The target, tRNA 2-thiouridine synthesizing protein B from Paraglaciecola: MTLHIMSTSPFVSNVVENVLSRCVKDDGIILIQDAVYCLAHLPTLNALFDLHKNKDIACYTLEDDMTARGSFFAHRKIDIAPTDFIKRVSVEKFVTLTLEHHQVISW

The starting design, a 78-residue minibinder: GVDLGEVPAEIARLLGRPRTPRAFRRRQRRAARYVFRLAREGRLSEERFRRVMQALSALMSSTESTIRAYEEQERAAQ

Folding the sequences together gives this model.
């Protein structure tokens, strides 16, 4: 059970897409920094949803990074119904998640 | 072993809500010293120490990215 820490934007790199191909059942994914833009990148968001549904991948996003980029999301008028599966988490919960997983990989 | 419930909460408290890159770096160093102390005292296993340090490294980068994002949004708002 691996926690994957994603930090790069899907709009400027393929790193997130590459990591999604390596996820196995019951892994976790946390989106931090510019990776929170995945919530506004439909191809990546759909891939995350498929992983969540088909491989029980738990998906998280860091609340502080979402808040810092709030004008981007408001400006794009993103009403993404599938985003409910991505849980917004605090710093405390993020640290807890790293302790709960057998392995942590930063991408 | 250490009480894992205390570690995440203490790290969050030590990091707080800094407003400048300098304050972010200072708080990250303070949190790292806490984690190093726990490991030196035998209160964290080597594996748990490594995972917590990965989280701190990611949070430091997230903090700096957050400050840059706010600064960019302020310039764009003009």

The binder's third helix lay across a hydrophobic patch formed by target Ile5, Val91, Phe94 and Leu99, running from exposed backbone around His101 and Val104 to a charged helix bearing Asp64, Asp65 and Arg69. The binder's first helix rested on target Glu92, Val95, Thr96 and Leu99. All structures and binding effects described here were computed, not measured in a laboratory.

Incorporating P8Q+S62G was predicted to reduce affinity sharply. Binder Pro8 had sat against target Glu92, Val95, Thr96 and Leu99, while binder Ser62 had hydrogen-bonded to target Asp65. The variant could not be placed reliably on the target. Glutamine gave up a compact ring, and glycine removed a hydroxyl and may have loosened the third helix, so either replacement could have been responsible.

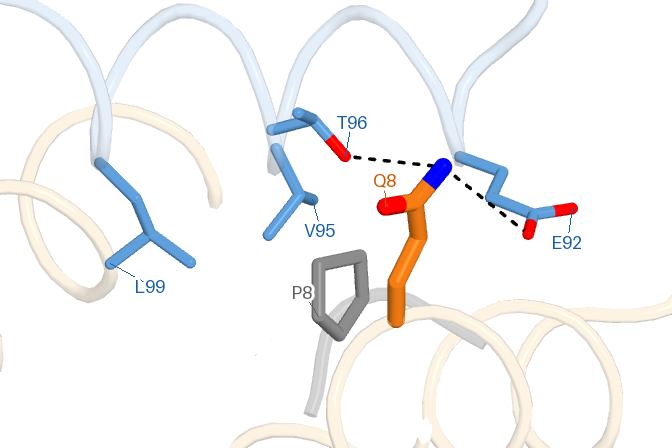
P8Q beside target Glu92, Val95, Thr96 and Leu99, with the old side chain gray, the new one orange and target residues blue. Here and below, any dashes link polar atoms that lie close in one sampled model; a bond that most other predictions lack is treated as absent in the text.

R51K outperformed the starting design in predicted binding. In the binder's third helix, Arg51 had hydrogen-bonded to the backbone of target Thr98 and His101; lysine bonded to that of Leu99 and His101, still touching Val104. Elsewhere, binder Ala9 met target Glu92, and binder Arg17 formed a salt bridge with target Asp64. The shorter side chain perhaps let the binder settle more favorably. This became the working design.

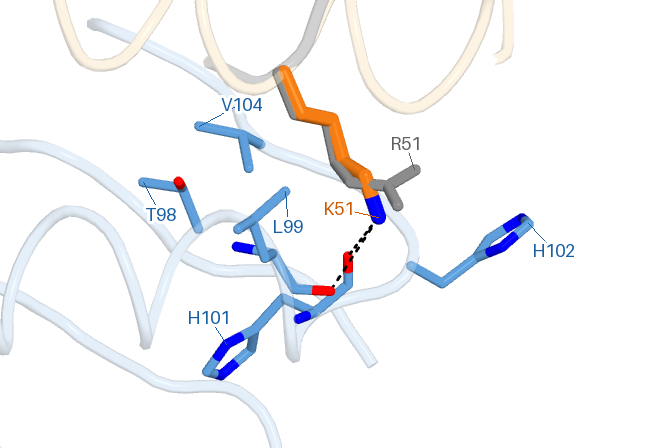
R51K with target Thr98, Leu99, His101, His102 and Val104.

Following T66V, the binder was expected to bind about as tightly as the working design. Binder Thr66 had hydrogen-bonded to target Asp65 and touched Ala68. Valine, similar in shape but without the hydroxyl, leaned on target Asp64 and Ala68, and binder Ala9 left target Glu92. New packing may have offset the losses, and threonine stayed.

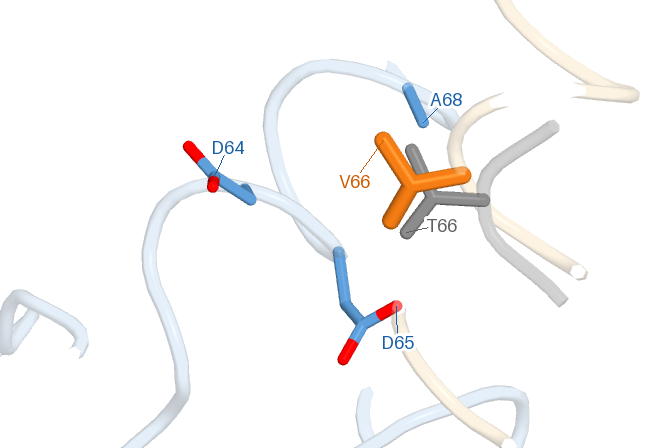
T66V near target Asp64, Asp65 and Ala68.

Once A69I was made, the modelled grip on the target tightened. Binder Ala69, late in the third helix, had reached only target Ala68 in the working design, whereas isoleucine also lay against Arg69. Binder Leu59 gained contact with target Leu62 as well. The larger hydrophobic side chain probably covered surface that a methyl group could not, and it was carried forward.

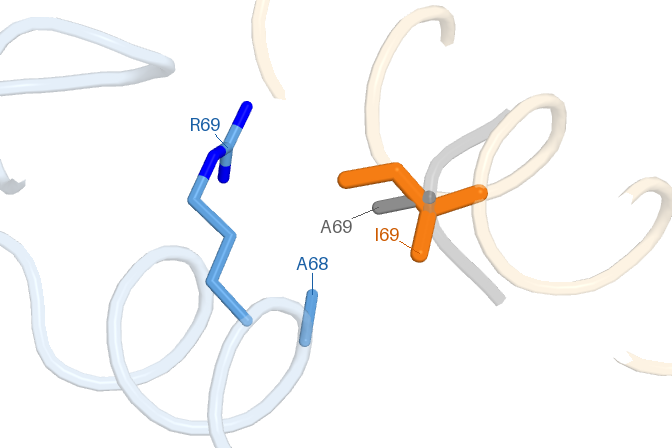
A69I against target Ala68 and Arg69.

In silico, Q54T+I69Q lowered affinity. Binder Gln54 had hydrogen-bonded to the backbone of target Val104; threonine still touched that residue but was presumably too short to bond. Glutamine at binder position 69 kept target Arg69 but lost Ala68, and binder Ser65 lost its hydrogen bond to target Arg69. The cost could not be divided between the replacements, and neither was kept.

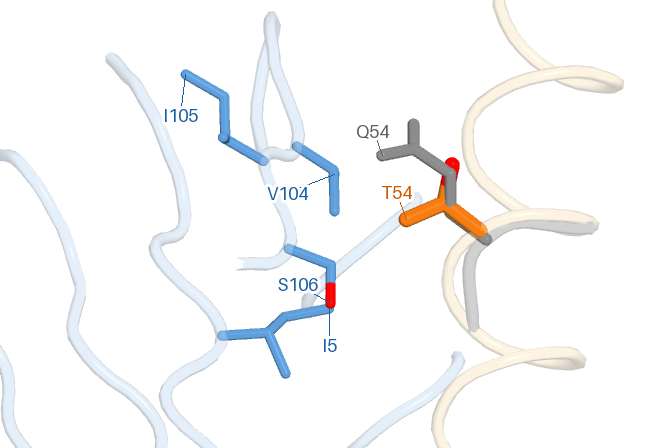
Q54T with target Ile5, Val104, Ile105 and Ser106.

R17H yielded a binder predicted to grip less firmly than the working design. Arg17, in a binder loop, had paired with target Asp64, but histidine, shorter and mostly uncharged, found no lasting contact. The binder shifted: its Arg27 met target Asp64, Asp65 and Val91, while its Pro8 left target Glu92, Val95 and Thr96. The salt bridge seemed to help fix the orientation, and arginine was retained.

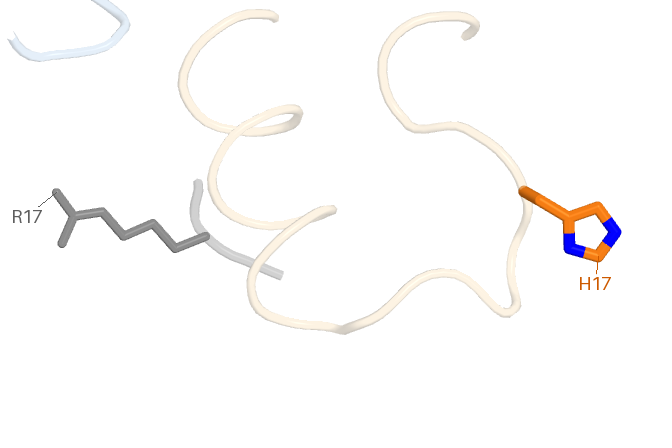
R17H, with the old binder laid onto the new pose and no target residue close enough to draw.

Incorporating T66R+Q73E boosted predicted affinity. Binder Thr66 by then touched only target Ala68; arginine kept that contact, lay along Asp64 and formed a salt bridge with Asp65. Binder residue 73 only grazed target Ala68 and Ser71, before and after. Binder Arg17 added packing against target Asp64, though binder Pro8 lost target Leu99 and binder Ile69 lost target Ala68. A positive charge beside the acidic pair was the likelier explanation, but the replacements were not separated here, and both entered the working design.

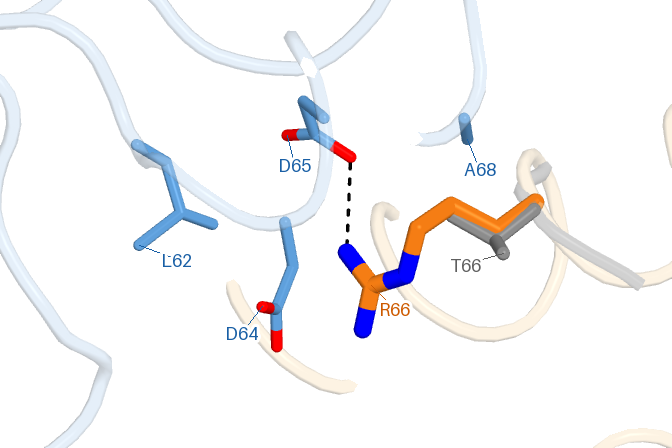
T66R among target Leu62, Asp64, Asp65 and Ala68.

R17L fell far short of the working design in computed binding. Binder Arg17 had both packed against target Asp64 and paired with its charge, and leucine did neither. The binder moved, bringing its Arg27 and Arg30 to target Asp65 and Asp64 and pulling its Pro8 off the target. A hydrophobic side chain apparently could not stand in for the charge.

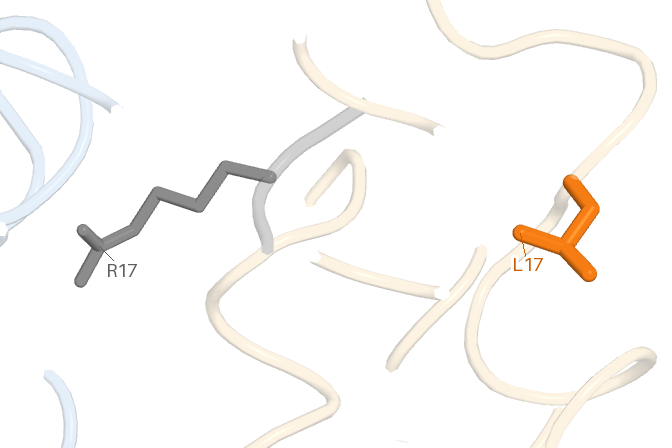
R17L, with the old binder overlaid on the new pose and no target residue near enough to show.

Following R17H, now on the design carrying Arg66, the binder was expected to bind far less tightly. Histidine again lost hold of target Asp64. As with leucine, binder Arg27 and Arg30 formed salt bridges to the target's acidic pair while binder Pro8 came away. Those substitute bridges evidently did not compensate, so Arg17 remained.

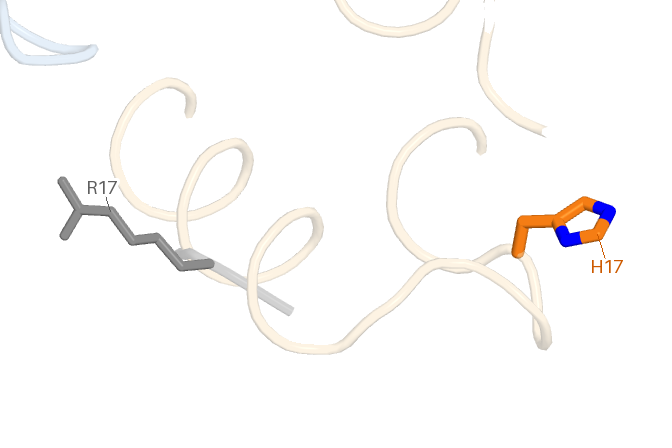
R17H, with the previous binder superimposed on the new pose and no target residue within drawing range.

Once R48W was made, the predicted grip was about as tight as before. Binder Arg48, early in the third helix, had rested on target Leu99, and tryptophan did likewise, with binder Lys51 now also packing there. The aromatic ring found no additional partner, which may be why it brought no advantage. It was not adopted.

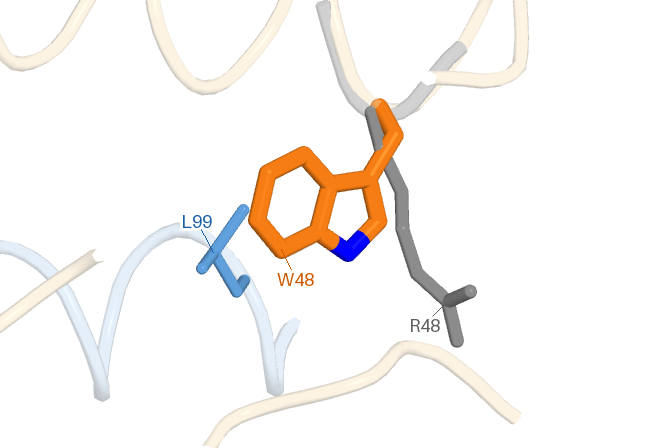
R48W beside target Leu99.

In silico, E47A left affinity essentially unaltered. Binder Glu47, on the third helix, had only brushed target His102, and alanine made no persistent contact. Binder Pro8 regained target Leu99 without evident benefit. The carboxylate seemed to contribute little at this edge of the site, and the working design stood.

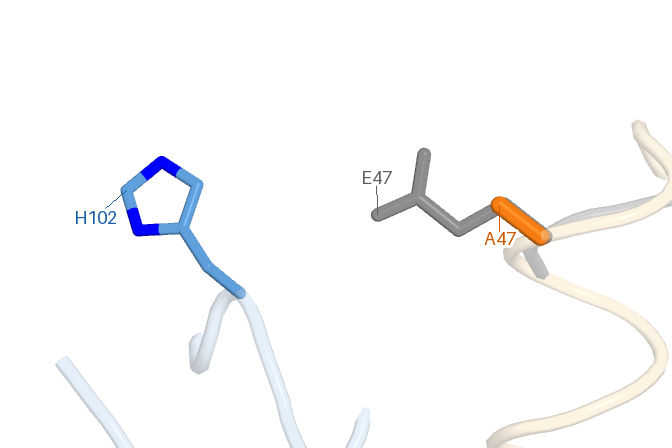
E47A near target His102.

E47G yielded a binder modelled to grip about as firmly as the working design. Glycine also gave up the glancing contact with target His102. Although it tends to destabilize helices, no penalty was apparent here, again suggesting that binder position 47 was peripheral. Glutamate was left in place.

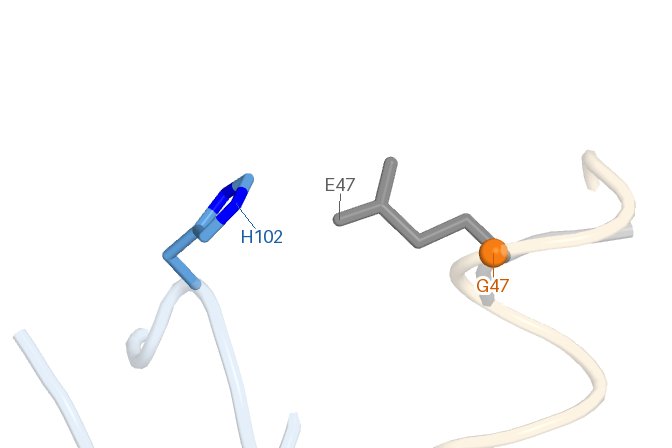
E47G near target His102.

Incorporating Q54M+S65T made little difference to predicted affinity. Methionine at binder position 54 lost the backbone hydrogen bond to target Val104 but packed against both Val104 and Ile105, while binder Ala58 lost target Ile5. Threonine at binder position 65 preserved serine's contact with target Gln33 and hydrogen bond to Arg69. Broader packing may have paid for the missing bond, but neither replacement was carried forward.

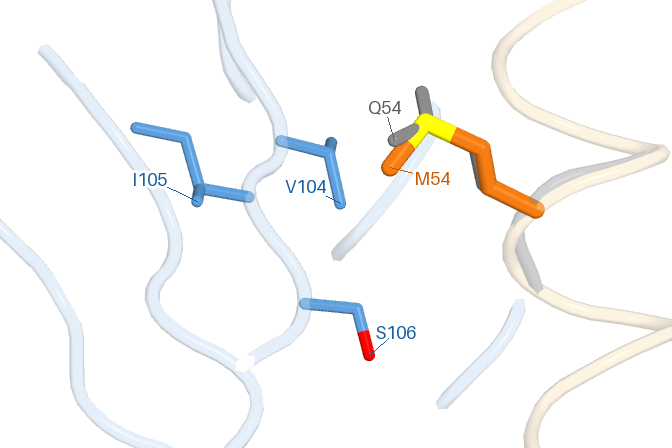
Q54M along target Val104, Ile105 and Ser106.

P8A roughly matched the working design in computed binding. In the binder's first helix, alanine kept proline's contacts with target Glu92 and Val95 and lost the one with Thr96. A small nonpolar side chain thus appeared sufficient, though with nothing gained, proline stayed.

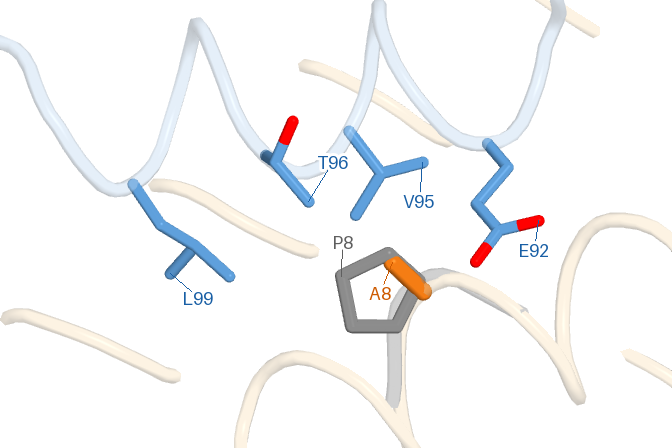
P8A facing target Glu92, Val95, Thr96 and Leu99.

Following R66D, the binder was predicted to bind less tightly. Binder Arg66 had formed a salt bridge with target Asp65; aspartate put a like charge beside it and lost the packing against Asp64. A new salt bridge to target Arg69, and renewed contact between binder Ile69 and target Ala68, did not make up the difference. This single replacement suggested that the charge of Arg66 mattered, and arginine was kept.

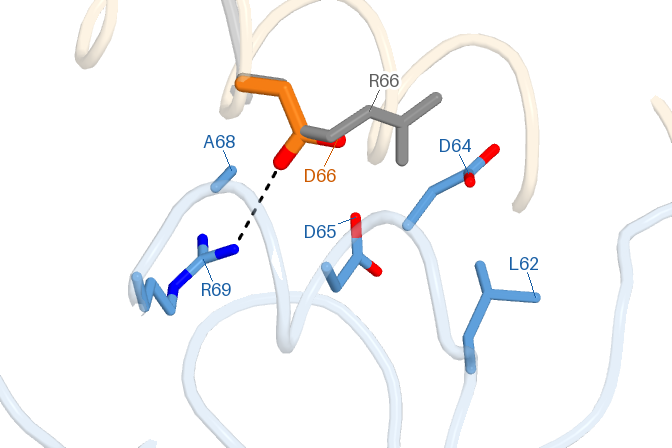
R66D among target Leu62, Asp64, Asp65, Ala68 and Arg69.

Once P8H+R66K was made, the expected grip was far looser. No trustworthy pose emerged to show what became of the contacts of binder Pro8 with target Glu92, Val95 and Thr96, or of binder Arg66 with the acidic pair. Lysine preserved the charge, which cast suspicion on histidine's bulk, but its own shorter reach could also have mattered. Both were dropped.

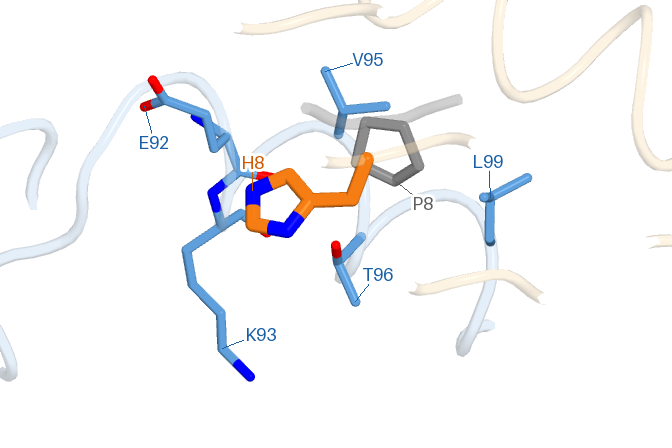
P8H with target Glu92, Lys93, Val95, Thr96 and Leu99.

In silico, I11W+R66Y lowered affinity greatly. Binder Ile11 had sat against target Val95, and binder Arg66 had paired with target Asp65. Tryptophan may have crowded the first helix, and tyrosine removed the positive charge, but the variant's placement was too uncertain for contacts to explain the result. The working design was unchanged.

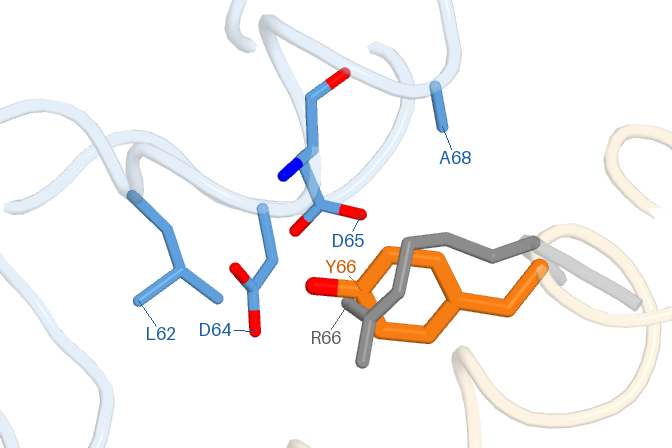
R66Y near target Leu62, Asp64, Asp65 and Ala68.

The best design overall carried R51K+T66R+A69I+Q73E and was predicted to bind far better than the start, with a confidently modelled interface: GVDLGEVPAEIARLLGRPRTPRAFRRRQRRAARYVFRLAREGRLSEERFRKVMQALSALMSSTESRIRIYEEEERAAQ

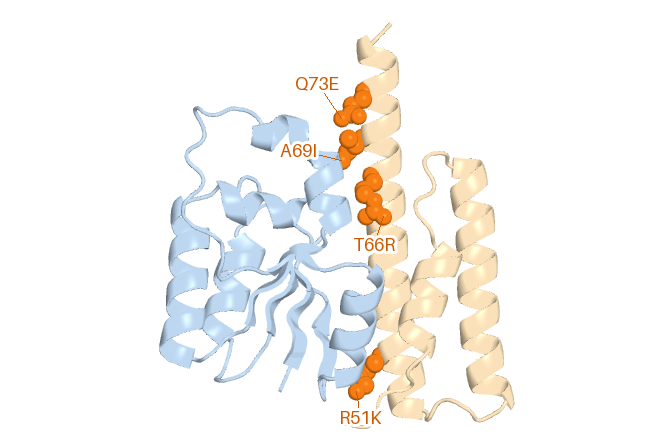
The whole final complex, with the target pale blue, the binder pale orange and side chains that differ from the start as orange spheres.

The predictions favored a binder that covered the target's hydrophobic patch and met its acidic pair with long, positive side chains: Arg17 for target Asp64 and Arg66 for target Asp65. Binder Val52, Ala55, Ala58 and Leu59 formed the nonpolar center, though they were never varied. On either side, the models preferred lysine at binder position 51, bonded to target backbone, and isoleucine at 69, against target Arg69. Binder position 8 accepted proline or alanine, 54 appeared to need either a backbone hydrogen bond or broader packing, and the hydroxyls at 62 and 65 had polar partners. Positions 47 and 48 tolerated the replacements tried.

The predictions argued most clearly against removing binder Arg17 or putting a negative charge at position 66. Larger side chains at binder positions 8 and 11 and glycine at 62 also looked risky, although each was seen only alongside another replacement.